# An antibody Fv against a Sphingobacteriia DUF4926 protein

The target is a DUF4926 domain-containing protein from Sphingobacteriia.

Target sequence: MDELVDKVVMVHPNLTQDPANRQGQTGSITNVVHENDEVFVRFDDNNIGLYSSDALFLLKPASLILESLRSAIYGIDYLDSKDIVGILDVYALQASGQIKEALKLAIRNETVRIASIVFVDDWIDRGYTDEQDRGQSPNIGR

Starting heavy (HC) and light (LC) chains, each numbered sequentially: VH: EVQLLESGGGLVQPGGSLRLSCAASGFPIRNFQGNWVRQAPGKGLEWVSSIKRRTGKTYYADSVKGRFTISRDNSKNTLYLQMNSLRAEDTAVYYCAGKIKFEVRPVWGQGTTVTVSS VL: DIQMTQSPSSLSASVGDRVTITCRSSQRILLALNWYQQKPGKAPKLLIFVASNLNSGVPSRFRGSGSETDFTLTISGLQPEDSATYYCQQSYSLPFTFGGGTKVEIK

All structures and binding outcomes here are computational predictions, and none comes from an assay.

## Target Asn36 and the acidic helix

Carrying LC F96H, the binder is predicted to bind far worse than the starting design. LC Phe96, in CDR-L3, packs against target Asn36. Histidine keeps a flat ring but is smaller and more polar. The variant yields no reliable model of the complex, so what goes wrong is unclear, and the starting sequence remains the working design.

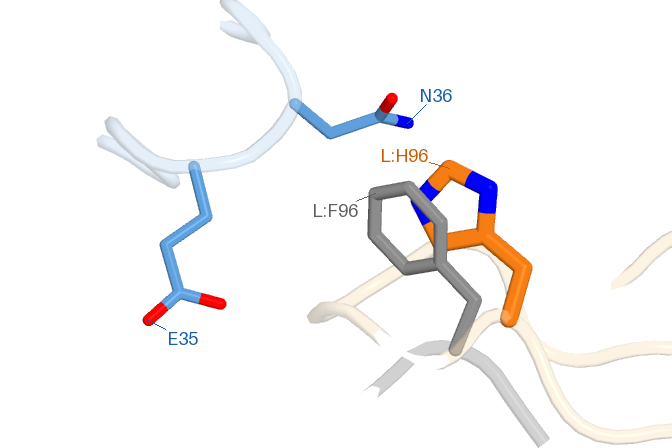
LC F96H beside target Glu35 and Asn36, with the old side chain gray, the new one orange and target residues blue. Here and below, any dashes link polar atoms that lie close in one sampled model; the text counts only contacts that most of the models share.

With HC R54K, the modelled association improves, and the replacement is kept. HC Arg54, in CDR-H2, forms salt bridges with Asp121, Asp122 and Asp125 on a target helix. Lysine preserves them and still packs against Asp125, though no longer against Asp121. Elsewhere, HC Lys99 loses its salt bridge to target Glu38. A positive charge suits this acidic patch, but the contacts do not explain the advantage of lysine.

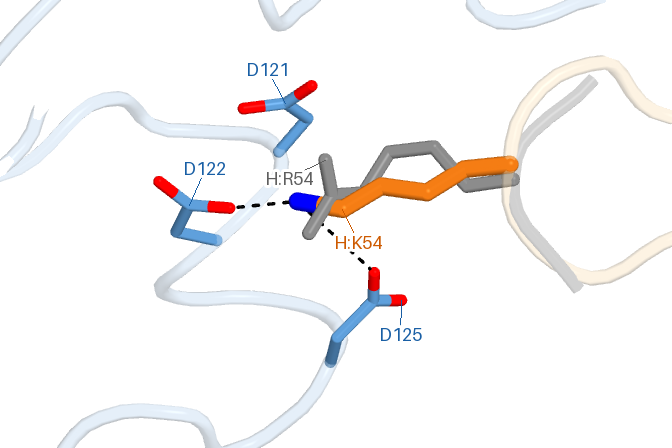
HC R54K with target Asp121, Asp122 and Asp125.

## The CDR3 loops and the light chain framework

LC Y92N appears to impair predicted binding and is dropped. LC Tyr92, in CDR-L3, rests on Val33 in a target strand, whereas asparagine only grazes it. A short, polar side chain is probably a poor cover for this nonpolar surface.

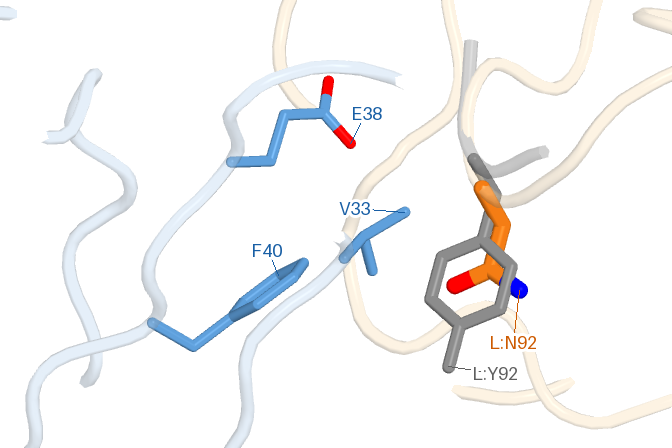
LC Y92N with target Val33, Glu38 and Phe40.

HC K99L greatly weakens computed binding, so lysine stays. In the working design, HC Lys99 of CDR-H3 hydrogen-bonds to the backbone of target Asn36. Leucine has no side-chain donor and would put hydrocarbon near the acidic target residues Asp37 and Glu38. That is a plausible cause, although the variant has no dependable docked structure to check it against.

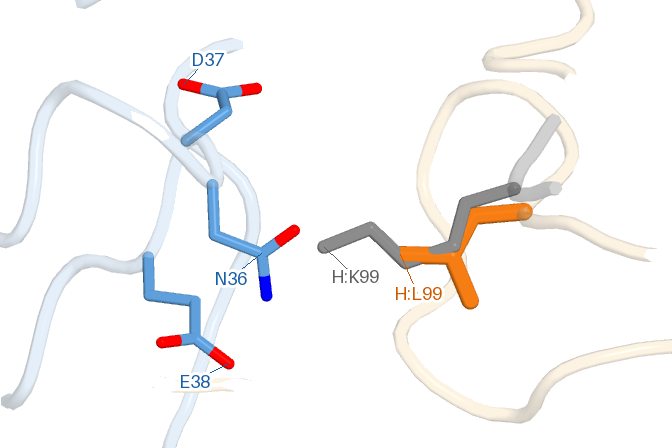
HC K99L with target Asn36, Asp37 and Glu38.

For LC F49G, predicted affinity falls steeply, and the variant is set aside. LC Phe49 belongs to the framework, yet it packs on Pro19 in a target loop, a favorable pairing of aromatic and proline rings. Glycine removes the side chain entirely, and the complex can no longer be modelled with confidence. Lost packing may be responsible, as may lost support for the neighboring binder loops.

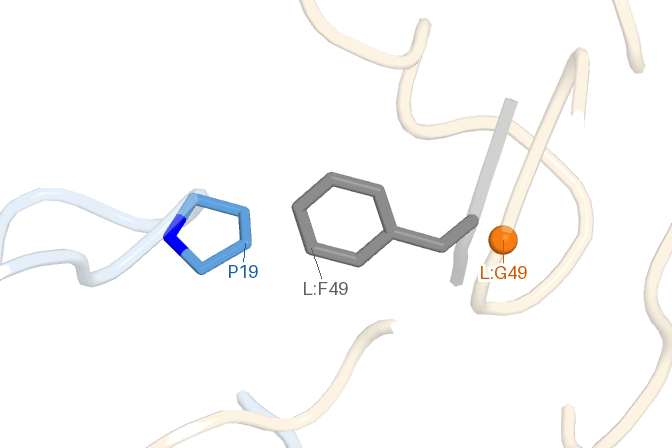
LC F49G with target Pro19.

Against the working design, the LC Y92L variant ranks far lower for predicted binding and is discarded. Leucine could in principle cover target Val33 as the tyrosine does, but no convincing binding mode emerges. Hydrophobicity alone seems insufficient here, and reach or shape may also matter.

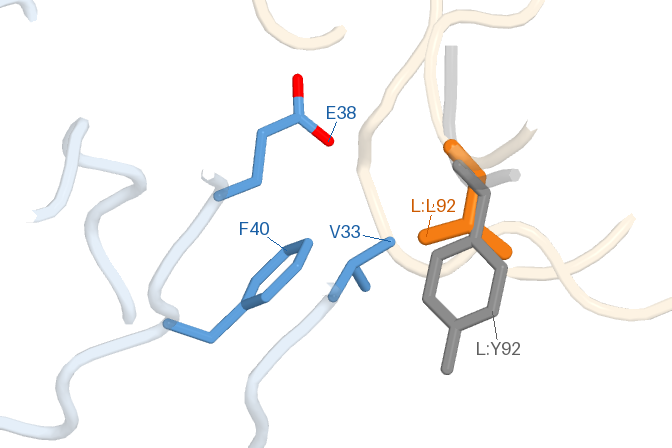
LC Y92L with target Val33, Glu38 and Phe40.

## Around target Asp54 and Glu38

Carrying HC R53K, the binder is expected to bind better, and this variant becomes the working design. HC Arg53, in CDR-H2, packs on target Asp54 and forms salt bridges with Asp54 and Asp121. Lysine gives up the packing and the link to Asp121, pairing instead with Asp37 and Asp54.

Elsewhere, HC Lys99 regains its salt bridge to target Glu38, LC Ser91 adds a hydrogen bond to target Asn36, and LC Leu31 picks up target Phe40. The gain may come from a better seating of the whole interface as much as from the new charge pair.

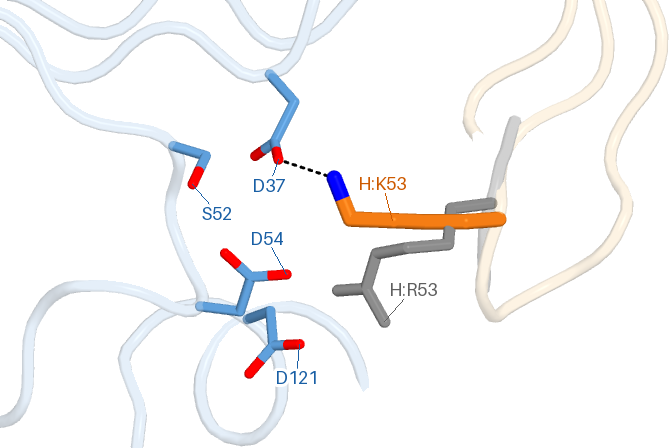
HC R53K with target Asp37, Ser52, Asp54 and Asp121.

With LC S91K, the modelled association deteriorates sharply, so serine stays. LC Ser91, in CDR-L3, hydrogen-bonds to target Asn36 and Glu38. Lysine keeps only the bond from its backbone to Asn36, packs against that residue, and forms no salt bridge with Glu38. Nearby contacts rearrange: HC Lys53 gains some, but HC Gln33 loses its hydrogen bond to target Asn36 and LC Leu94 its backbone bond to target Glu35. The long side chain probably crowds the site.

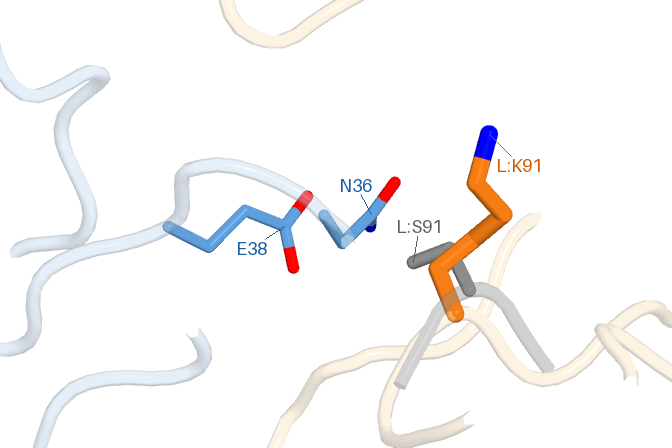
LC S91K with target Asn36 and Glu38.

HC F102S appears to have little effect on predicted binding and is not adopted. HC Phe102, in CDR-H3, packs on target His12, Leu15, Asp54 and Ala55. Serine loses all this packing but keeps the backbone hydrogen bond to Asp54. Among other shifts, HC Tyr59, Glu103 and Val104 gain contacts with target Glu35, Gln17 and Pro19, respectively. These may compensate, or the ring may contribute less than its footprint suggests.

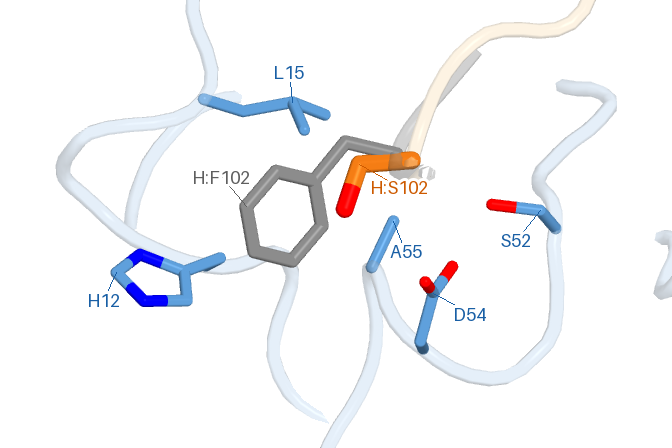
HC F102S with target His12, Leu15, Asp54 and Ala55.

HC K52F weakens computed binding and is dropped. HC Lys52, in CDR-H2, hydrogen-bonds to the backbone of target His34. Phenylalanine cannot do so and lies against target Glu35 instead, while LC Ser91 and Leu94 each lose a hydrogen bond to the same short helix. Ring packing seems a poor exchange for a charged donor on so polar a surface.

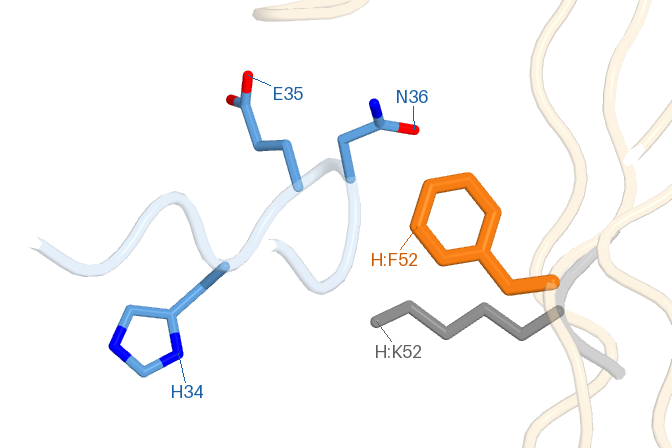
HC K52F with target His34, Glu35 and Asn36.

For HC K101R, predicted affinity is essentially level, and the working design keeps its lysine. Either side chain packs against target Asp54 from CDR-H3 without forming a salt bridge, so the guanidinium group seems to offer nothing extra.

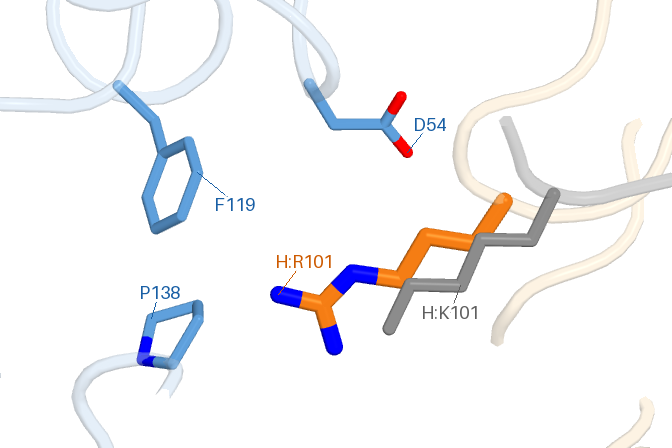
HC K101R with target Asp54, Phe119 and Pro138.

The LC S91D variant ranks alongside the working design for predicted binding and is not taken up. Aspartate keeps the backbone hydrogen bond to target Asn36, but loses the serine's other bonds and sets a negative charge near target Glu38. HC Lys99 also loses its bond to the Asn36 backbone. New packing, including LC Tyr92 on target Phe40, may offset these costs. Since aspartate is tolerated and lysine is not, size may matter more here than charge complementarity.

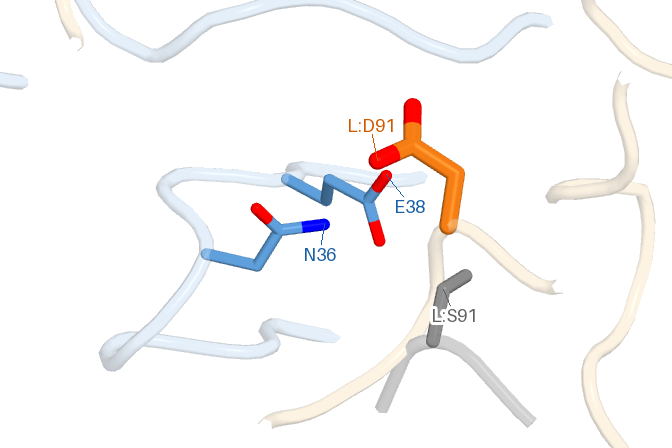
LC S91D with target Asn36 and Glu38.

Carrying HC F102Y, the binder is predicted to bind much like the working design, which retains phenylalanine. Tyrosine reproduces the packing on target His12, Leu15, Asp54 and Ala55 and the backbone bond to Asp54, and its hydroxyl finds no partner. Together with the serine variant, this suggests a permissive position.

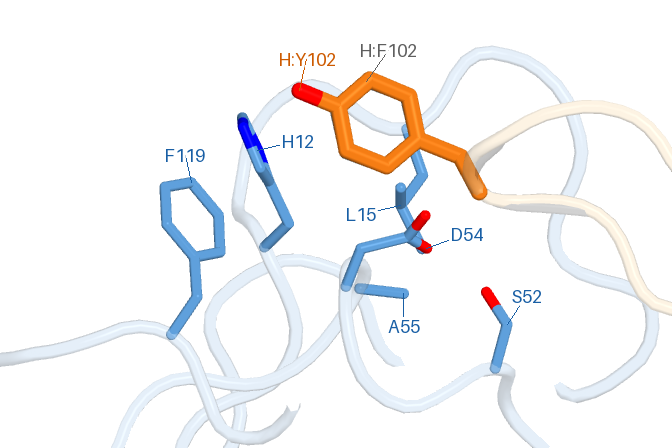
HC F102Y with target His12, Leu15, Asp54 and Ala55.

## The light chain against the target's strands and Asn36

With LC L31H, the modelled association deteriorates, and leucine stays. LC Leu31, in CDR-L1, spans Phe40 and Ile48 on the target's strands. Histidine touches Phe40 but loses Ile48, and HC Lys101 comes away from target Asp54. An aliphatic side chain probably matches this hydrophobic patch better than a polar ring.

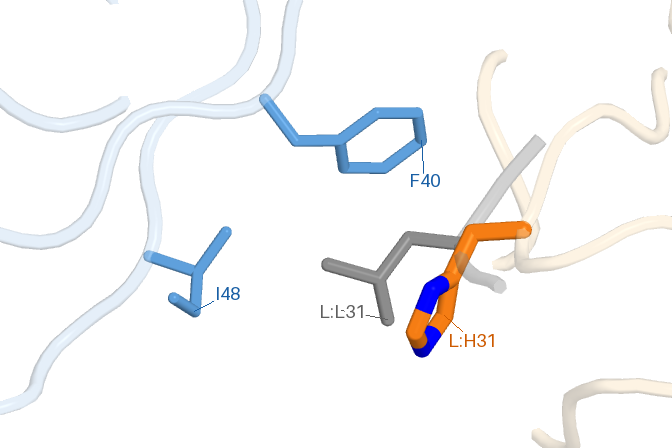
LC L31H with target Phe40 and Ile48.

LC F96Q appears to improve predicted binding and joins the working design. Where phenylalanine only packs on target Asn36, glutamine hydrogen-bonds to it. HC Gln33 and LC Ser91 each give up a hydrogen bond to Asn36, with Gln33 now bonding to the backbone of target Glu35. HC Gln33 and Lys53 both gain packing on target Asp37, while LC Leu31 leaves target Phe40.

Histidine at this position fares badly in the starting design, so polarity alone is unlikely to be the explanation. The flexible amide may reach a bonding geometry that a rigid ring cannot.

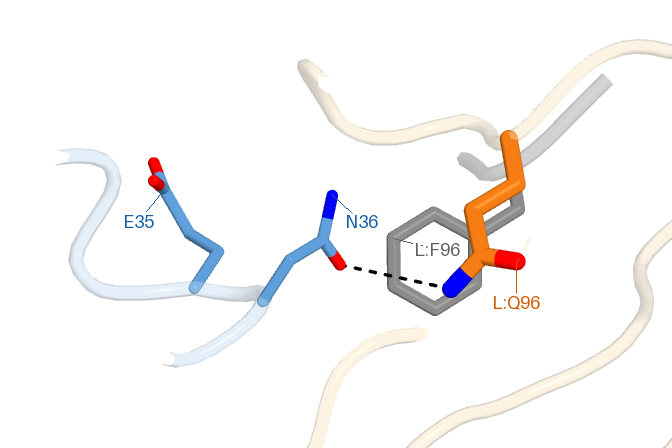
LC F96Q with target Glu35 and Asn36.

LC Y92M has no clear effect on computed binding, and tyrosine is retained. In the working design LC Tyr92 now packs on both Val33 and Phe40 of the target, and methionine does the same. An aromatic ring therefore seems unnecessary. The long, flexible chain may reach where asparagine and branched leucine do not, although those were tried in an earlier working design.

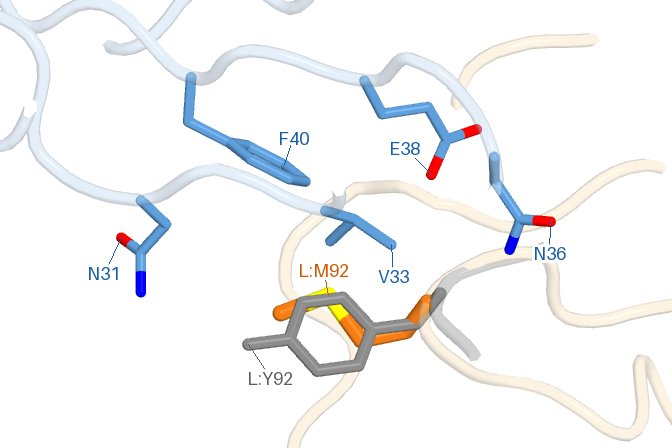
LC Y92M with target Val33 and Phe40.

## What the target favors

The best design carries HC R53K/R54K and LC F96Q. It is predicted to bind far better than the starting design, and its interface is modelled with confidence.

Final sequences: VH: EVQLLESGGGLVQPGGSLRLSCAASGFPIRNFQGNWVRQAPGKGLEWVSSIKKKTGKTYYADSVKGRFTISRDNSKNTLYLQMNSLRAEDTAVYYCAGKIKFEVRPVWGQGTTVTVSS VL: DIQMTQSPSSLSASVGDRVTITCRSSQRILLALNWYQQKPGKAPKLLIFVASNLNSGVPSRFRGSGSETDFTLTISGLQPEDSATYYCQQSYSLPQTFGGGTKVEIK

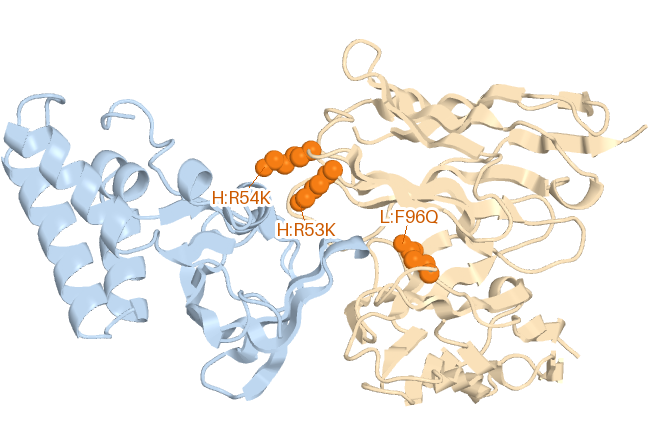
The final complex, with the target pale blue, the binder pale orange and side chains that differ from the start as orange spheres.

The predictions favor positive charge facing the target's acidic surface. Lysine is preferred over arginine at HC 53, opposite Asp37 and Asp54, and at HC 54, opposite Asp121, Asp122 and Asp125. That preference is local, since either serves at HC 101.

Along target His34 to Glu38, the models favor well-placed hydrogen bonds: HC Lys52 and Lys99 to the target backbone, LC Gln96 to Asn36, and a small residue such as serine at LC 91. Nonpolar packing suits the surfaces beside this stretch, with LC Leu31 on target Ile48, LC Phe49 on target Pro19, and tyrosine or methionine at LC 92 on target Val33 and Phe40. HC 102 accepts a small or an aromatic side chain, with its backbone bond to target Asp54 present throughout.

The predictions argue against hydrophobic replacements for HC Lys52 or Lys99, lysine at LC 91, histidine at LC 31 or 96, asparagine or leucine at LC 92, and removing the framework ring at LC 49.